# Edits to a minibinder against an archaeal Alba-like protein

The target was a DNA/RNA-binding protein Alba-like domain-containing protein from Archaea.

Target sequence: MRTIYVGRKPVHAYVAAVLRAMQDGDRDVEIVARGNSMRTAIDTAEICRRRNGNIAGNLPPEMFNRGVEIGTEEMQMDDKVRVLSYVKIHLEGIGDMPDDSEE

Starting binder sequence: SQEEEFLRRLRESRPEFERRLRDAARRAGMSEEDFEEYIDNLFFNIYHIFLDELKRNPRMSERDLERIIREGLREAEEELRQ

Here is the predicted structure of the unmutated complex.
Amino acid sequence: MRTIYVGRKPVHAYVAAVLRAMQDGDRDVEIVARGNSMRTAIDTAEICRRRNGNIAGNLPPEMFNRGVEIGTEEMQMDDKVRVLSYVKIHLEGIGDMPDDSEE
Amino acid sequence: SQEEEFLRRLRESRPEFERRLRDAARRAGMSEEDFEEYIDNLFFNIYHIFLDELKRNPRMSERDLERIIREGLREAEEELRQ
């Protein structure tokens, strides 16, 4: 399963990353975001699931949300513990890739 | 362990990340709190990229550890420039 880590790029960049992963044969993709990036991750996942727009329209004909995990991650950094909530969204694409998605 | 070594290197790199990303973050409209969270999120992502690579290559070199951190910084610089 390919993991896509969400930062501050525009949503369409992450939609394109999902498409590239599935074009490469990774039909299970996990979108991971923390803190302020969570909205972008949710928007990315929904655009992909709905195959909405020019980029996402090239995804497999059936796109599924297979699960959503939320939680908290902690990382010890010297004298501080850094804490962020996260979301992980598992998408699966089923069916033959559309013809114009070959590259 | 390589995990402990990576976390040490990542932690030690934080001042450089802050120094190199601050102006671009300000131009992107981030408050100081937003910038702290951005760096935290970035470090979580870099750490997980390392863990993913470690599963594929348990014999990562010191250069591999340094590369992962450097690539994380470069990606952040490009991200904030957009």

All structures and binding effects were computed and would need confirming by experiment.

## Ala28→Gln

Predicted binding of the Ala28→Gln mutant was on a par with the template (the best design so far, initially the starting binder). Both side chains in helix 1 only grazed target Arg8, and the edit was not kept.

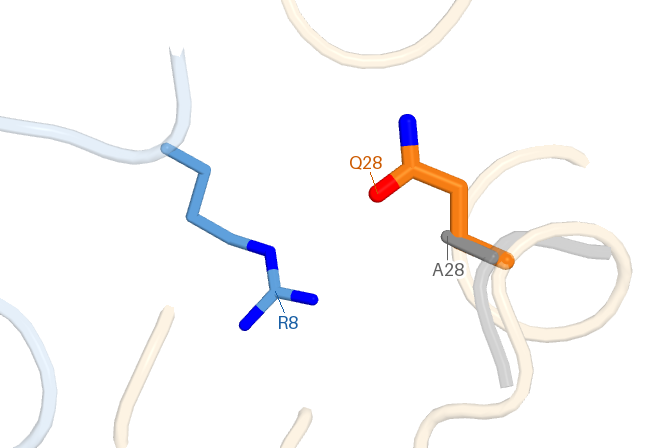
Ala28→Gln near target Arg8, with the old side chain gray, the new one orange and the target blue. Each close-up shows one of several predicted models, with close polar atoms joined by dashes; the description keeps to bonds found in a majority of the models.

## Phe44→Arg + Glu75→Tyr + Glu79→Gln

When Phe44→Arg + Glu75→Tyr + Glu79→Gln was introduced, predicted binding weakened greatly, and the mutant could not be placed reliably. In the template's helix 2, Phe44 packed against target Arg34, Glu73, Glu74, Met75, Arg82 and Leu84. In helix 3, Glu75 paired with target Lys9, and Glu79 hydrogen-bonded to target Tyr14 and the Arg8 and Lys9 backbone. The target arginines may have repelled the new one, but no single edit could be blamed.

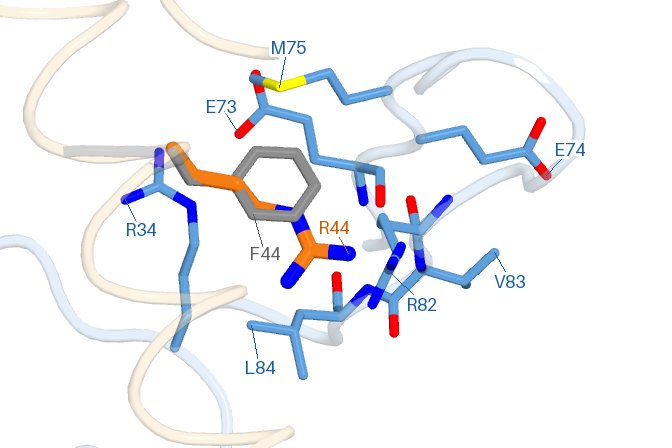
Phe44→Arg laid onto the template's pose, near target Arg34, Met75, Arg82 and Leu84.

## Met30→Leu

Against the template, Met30→Leu stood about level in predicted binding and was not retained. Either side chain in this binder loop rested against target Arg8, suggesting that the contact did not require methionine.

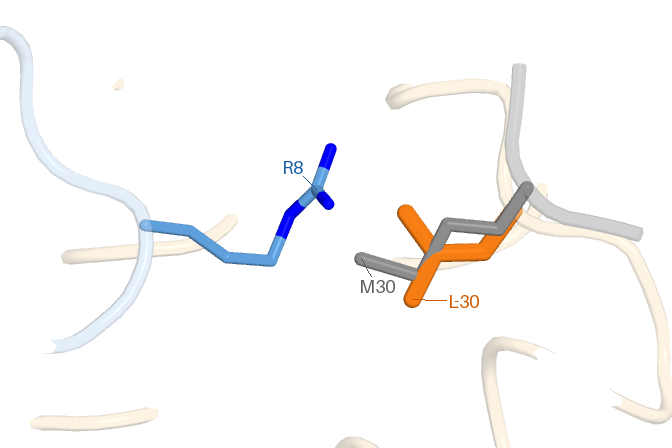
Met30→Leu beside target Arg8.

## His48→Phe + Ile49→Leu + Gln82→Arg

The binder carrying His48→Phe + Ile49→Leu + Gln82→Arg fell far below the template in predicted binding and had no dependable pose. In helix 2, His48 and Ile49 had packed against target Tyr5, with His48 also hydrogen-bonding to target Arg34 and Glu73. The binder's terminal Gln82 had only brushed target Lys9 and Pro10. Phenylalanine cannot make histidine's side-chain hydrogen bonds, a plausible cause that was not tested alone.

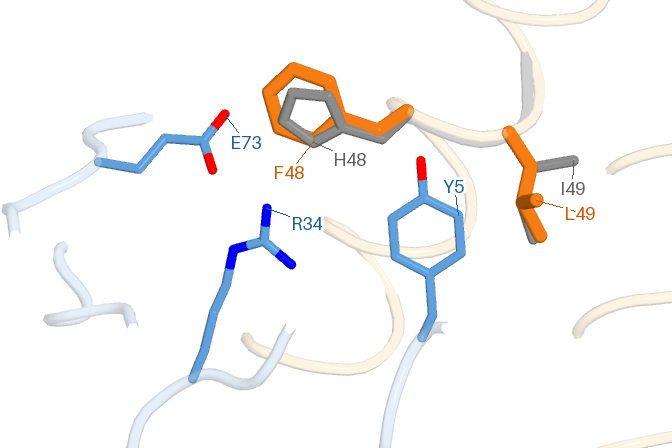
His48→Phe + Ile49→Leu laid onto the template's pose, near target Tyr5, Arg34 and Glu73.

## Glu75→Lys

For Glu75→Lys, the computed result was parity with the template, which stayed unchanged. Reversing this helix 3 charge removed the salt bridge to target Lys9. Elsewhere, binder Asn41 gained packing and a hydrogen bond with target Arg34, while binder Asp52 lost its bond to target Tyr5. The bridge therefore seemed dispensable, or its loss was offset.

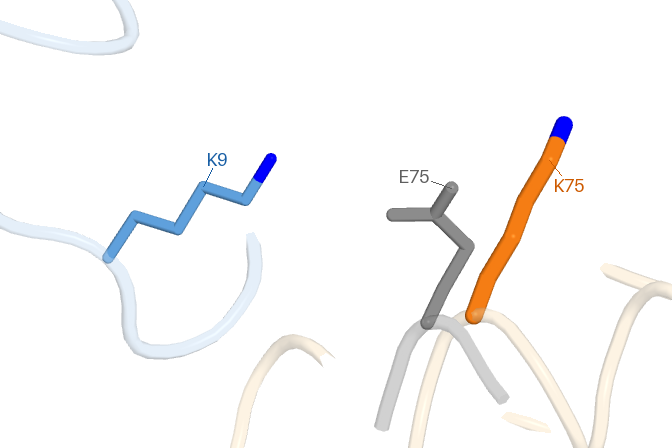
Glu75→Lys near target Lys9.

## Ile46→Thr

Introducing Ile46→Thr improved predicted binding, and this mutant became the template. Neither residue at this helix 2 position touched the target consistently. Binder Asn41 gained packing and a hydrogen bond with target Arg34, while binder Asp52 and Glu79 lost bonds to target Tyr5 and the Lys9 backbone, respectively. Similar shifts had accompanied the neutral Glu75→Lys, so the contacts did not explain the gain.

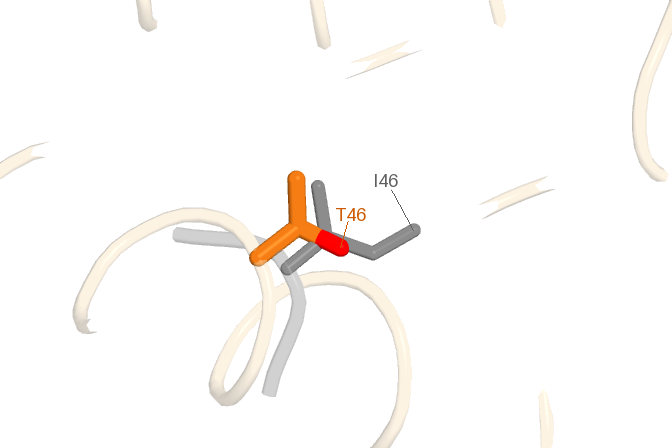
Ile46→Thr, with no target residue close enough to draw.

## Arg11→Ile

Compared with the template, Arg11→Ile was predicted to bind about equally and was set aside. Isoleucine in helix 1 preserved the packing against target Met77 and Asp78 but gave up the salt bridge to the latter, suggesting that packing sufficed here.

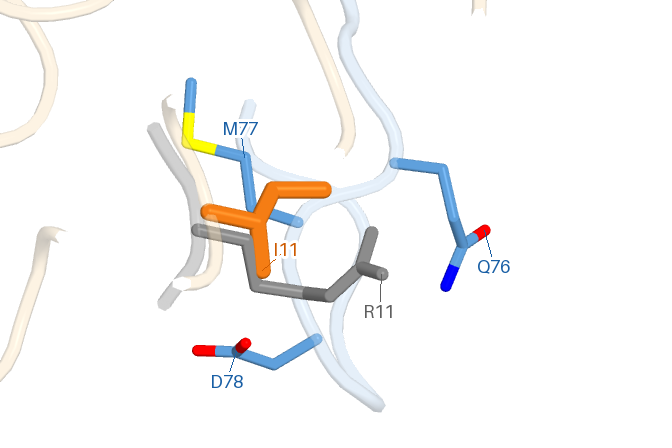
Arg11→Ile beside target Gln76, Met77 and Asp78.

## Met30→Gln + Glu37→Arg + Phe44→Leu

The binder bearing Met30→Gln + Glu37→Arg + Phe44→Leu was predicted to bind far worse than the template, and no credible complex emerged. Binder Met30 had touched target Arg8, and binder Phe44 had covered the target's strands. Glu37, in helix 2, had packed against target Gly35, Asn36 and Leu84 and hydrogen-bonded to the Asn36 side chain and backbone. Arginine may have disrupted those bonds and leucine may have packed less fully, but the effects were not separated.

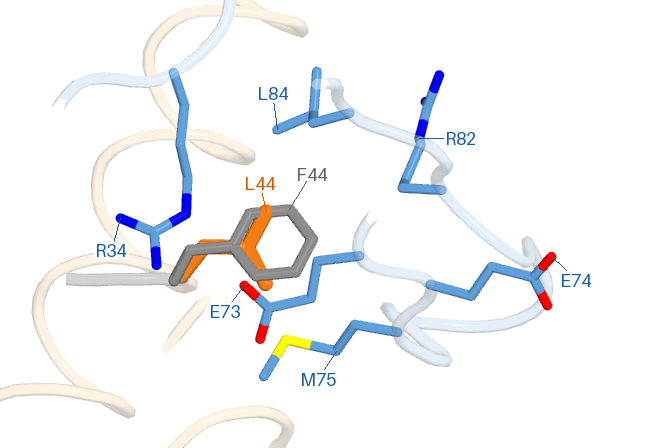
Phe44→Leu near target Arg34, Met75, Arg82 and Leu84.

## Phe44→Met + Met60→Ile + Leu65→Met

Binding computed for Phe44→Met + Met60→Ile + Leu65→Met showed a gain over the template, and all three edits were carried forward. Binder Met44 kept phenylalanine's packing partners except target Glu74. Binder positions 60 (loop) and 65 (helix 3) had no persistent target contact before or after. Flexible, nonpolar methionine may have fitted the strands better, or the other edits may have helped through the binder's fold.

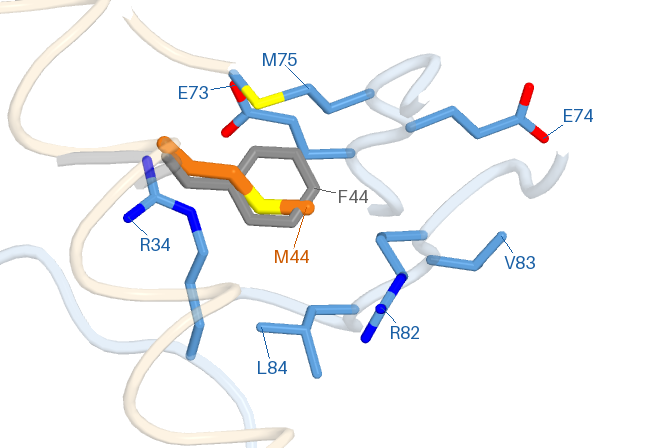
Phe44→Met among target Arg34, Glu73, Met75, Arg82 and Leu84.

## Glu66→Arg

When Glu66→Arg was introduced, predicted binding was essentially unchanged, and the edit was dropped. Consistent with this, the helix 3 position made no lasting target contact with either charge.

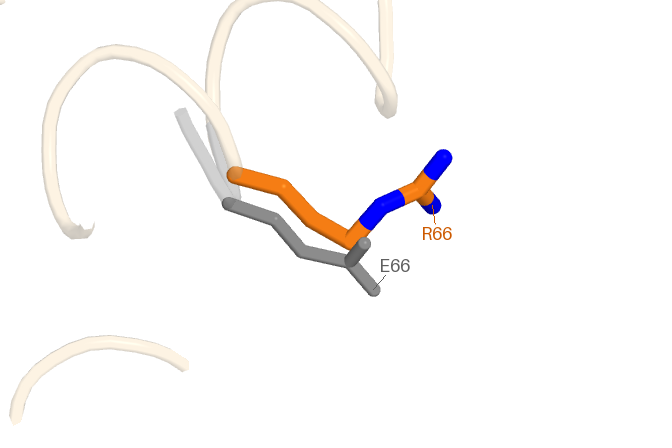
Glu66→Arg, with no target residue near enough to show.

## Met44→Asp

Relative to the template, Met44→Asp suffered a large loss in predicted binding and yielded no trustworthy pose. Methionine had packed against target Arg34, Glu73, Met75, Arg82 and Leu84. Short, charged aspartate probably could not fill this site and would be costly to bury, even beside arginines.

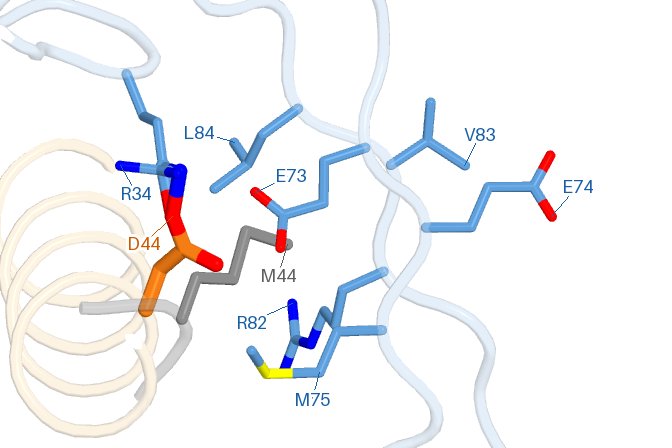
Met44→Asp among target Arg34, Glu73, Met75, Arg82 and Leu84.

## Glu79→Thr

The binder carrying Glu79→Thr greatly underperformed the template in predicted binding. Threonine in helix 3 still touched target Arg8 and Lys9, but lost the packing against Gly7 and the hydrogen bonds to the Arg8 backbone and Tyr14. New contacts from helix 2 did not compensate, suggesting that this target loop needed glutamate's reach and carboxylate.

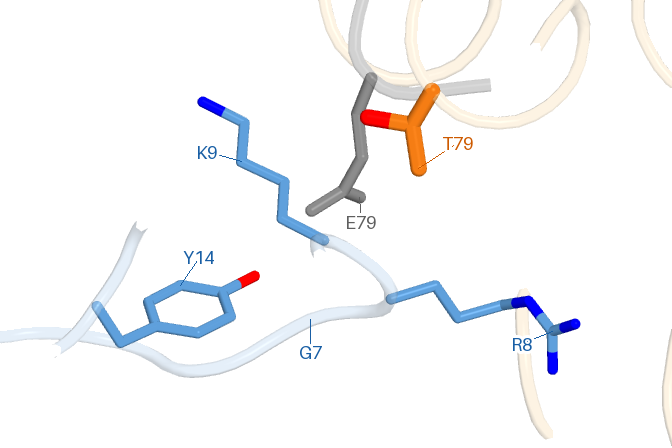
Glu79→Thr beside target Gly7, Arg8, Lys9 and Tyr14.

## Met30→Ser

Modelled binding of the Met30→Ser mutant matched that of the template, which was retained. This loop position exchanged packing against target Arg8 for a hydrogen bond, and the backbone of binder Asp34 also bonded to that arginine. Polar contacts apparently served as well as packing by methionine or leucine.

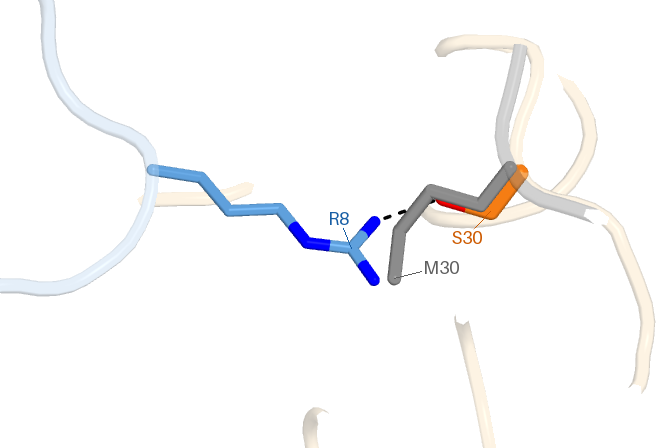
Met30→Ser beside target Arg8.

## Ala76→Gly

With Ala76→Gly introduced, predicted binding improved, and the mutant became the template. Neither residue in helix 3 engaged the target steadily. However, binder Asn41 and Asn45 gained hydrogen bonds to the target Val6 backbone, and binder His48 gained packing against target Tyr5, while Asn41 stopped packing against target Arg34. Removing the methyl group may have let helix 2 settle more favorably.

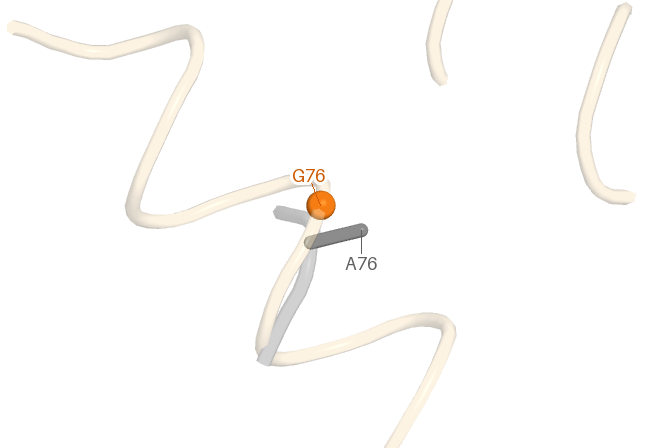
Ala76→Gly, with no target residue within drawing range.

## Asp52→Glu

Set against the template, Asp52→Glu was predicted to bind more weakly and was discarded. Glutamate in helix 2 kept the hydrogen bond to target Tyr5 but no longer packed against it. Binder Asn45 lost its bond to the target Val6 backbone, although binder Asn41 regained packing against target Arg34. With charge unchanged, the extra length probably disturbed the fit.

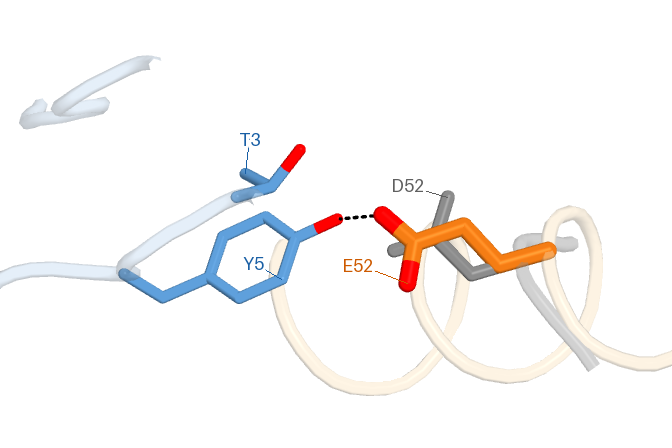
Asp52→Glu near target Thr3 and Tyr5.

## Arg11→Tyr + Arg14→Leu + Asn45→Phe

The binder with Arg11→Tyr + Arg14→Leu + Asn45→Phe trailed the template by a wide margin in predicted binding, and its placement was uncertain. In the template's helix 1, Arg11 contacted target Gln76 and Met77, bonding to the Gln76 backbone, while Arg14 lay near the like-charged target Arg82. Binder Asn45 packed against target Tyr5 and hydrogen-bonded to target Arg34 and the Val6 backbone. A bulky phenylalanine could have broken this network, although the helix 1 edits may also have contributed.

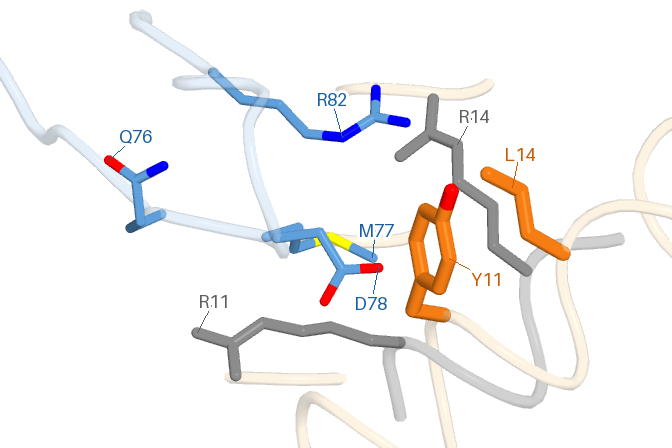
Arg11→Tyr + Arg14→Leu near target Gln76, Met77, Asp78 and Arg82.

## Phe44→Met + Ile46→Thr + Met60→Ile + Leu65→Met + Ala76→Gly

The best design combined these edits and was predicted to bind far better than the starting binder, with a confidently modelled interface. Of the changed residues, only Met44 steadily contacted the target.

Final binder sequence: SQEEEFLRRLRESRPEFERRLRDAARRAGMSEEDFEEYIDNLFMNTYHIFLDELKRNPRISERDMERIIREGLREGEEELRQ

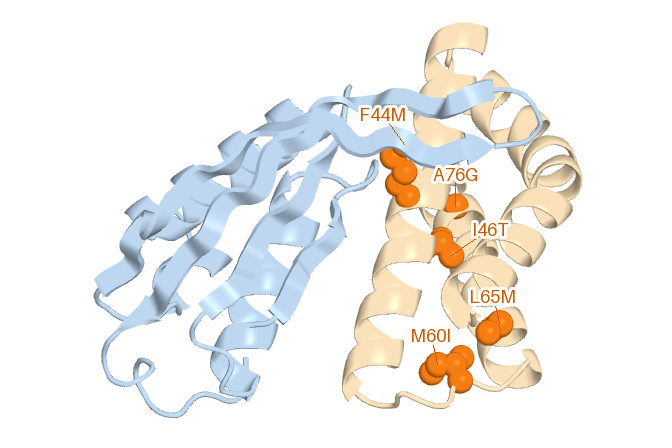
The final complex, with the target pale blue, the binder pale orange and side chains differing from the start as orange spheres.

## What the predictions favored

The predictions favored a sizeable nonpolar side chain at binder position 44 against target Met75 and Leu84, glutamate at 79 against the target's Gly7–Lys9 loop, and aspartate at 52 against target Tyr5. They also supported keeping the binder's hydrogen-bonding Glu37, Asn45 and His48, although these were changed only in combinations. Binder Asn41, and the salt bridges from binder Glu36 and Asp40 to target Arg82, belonged to the final interface but were never tested by an edit.

Binder positions 11, 28, 30, 66 and 75 tolerated the single edits tried, while the smaller Thr46 and Gly76 appeared to help indirectly. The changes to avoid, as modelled, were placing a short charged residue at 44, shortening Glu79, lengthening Asp52, and replacing several interface residues at once.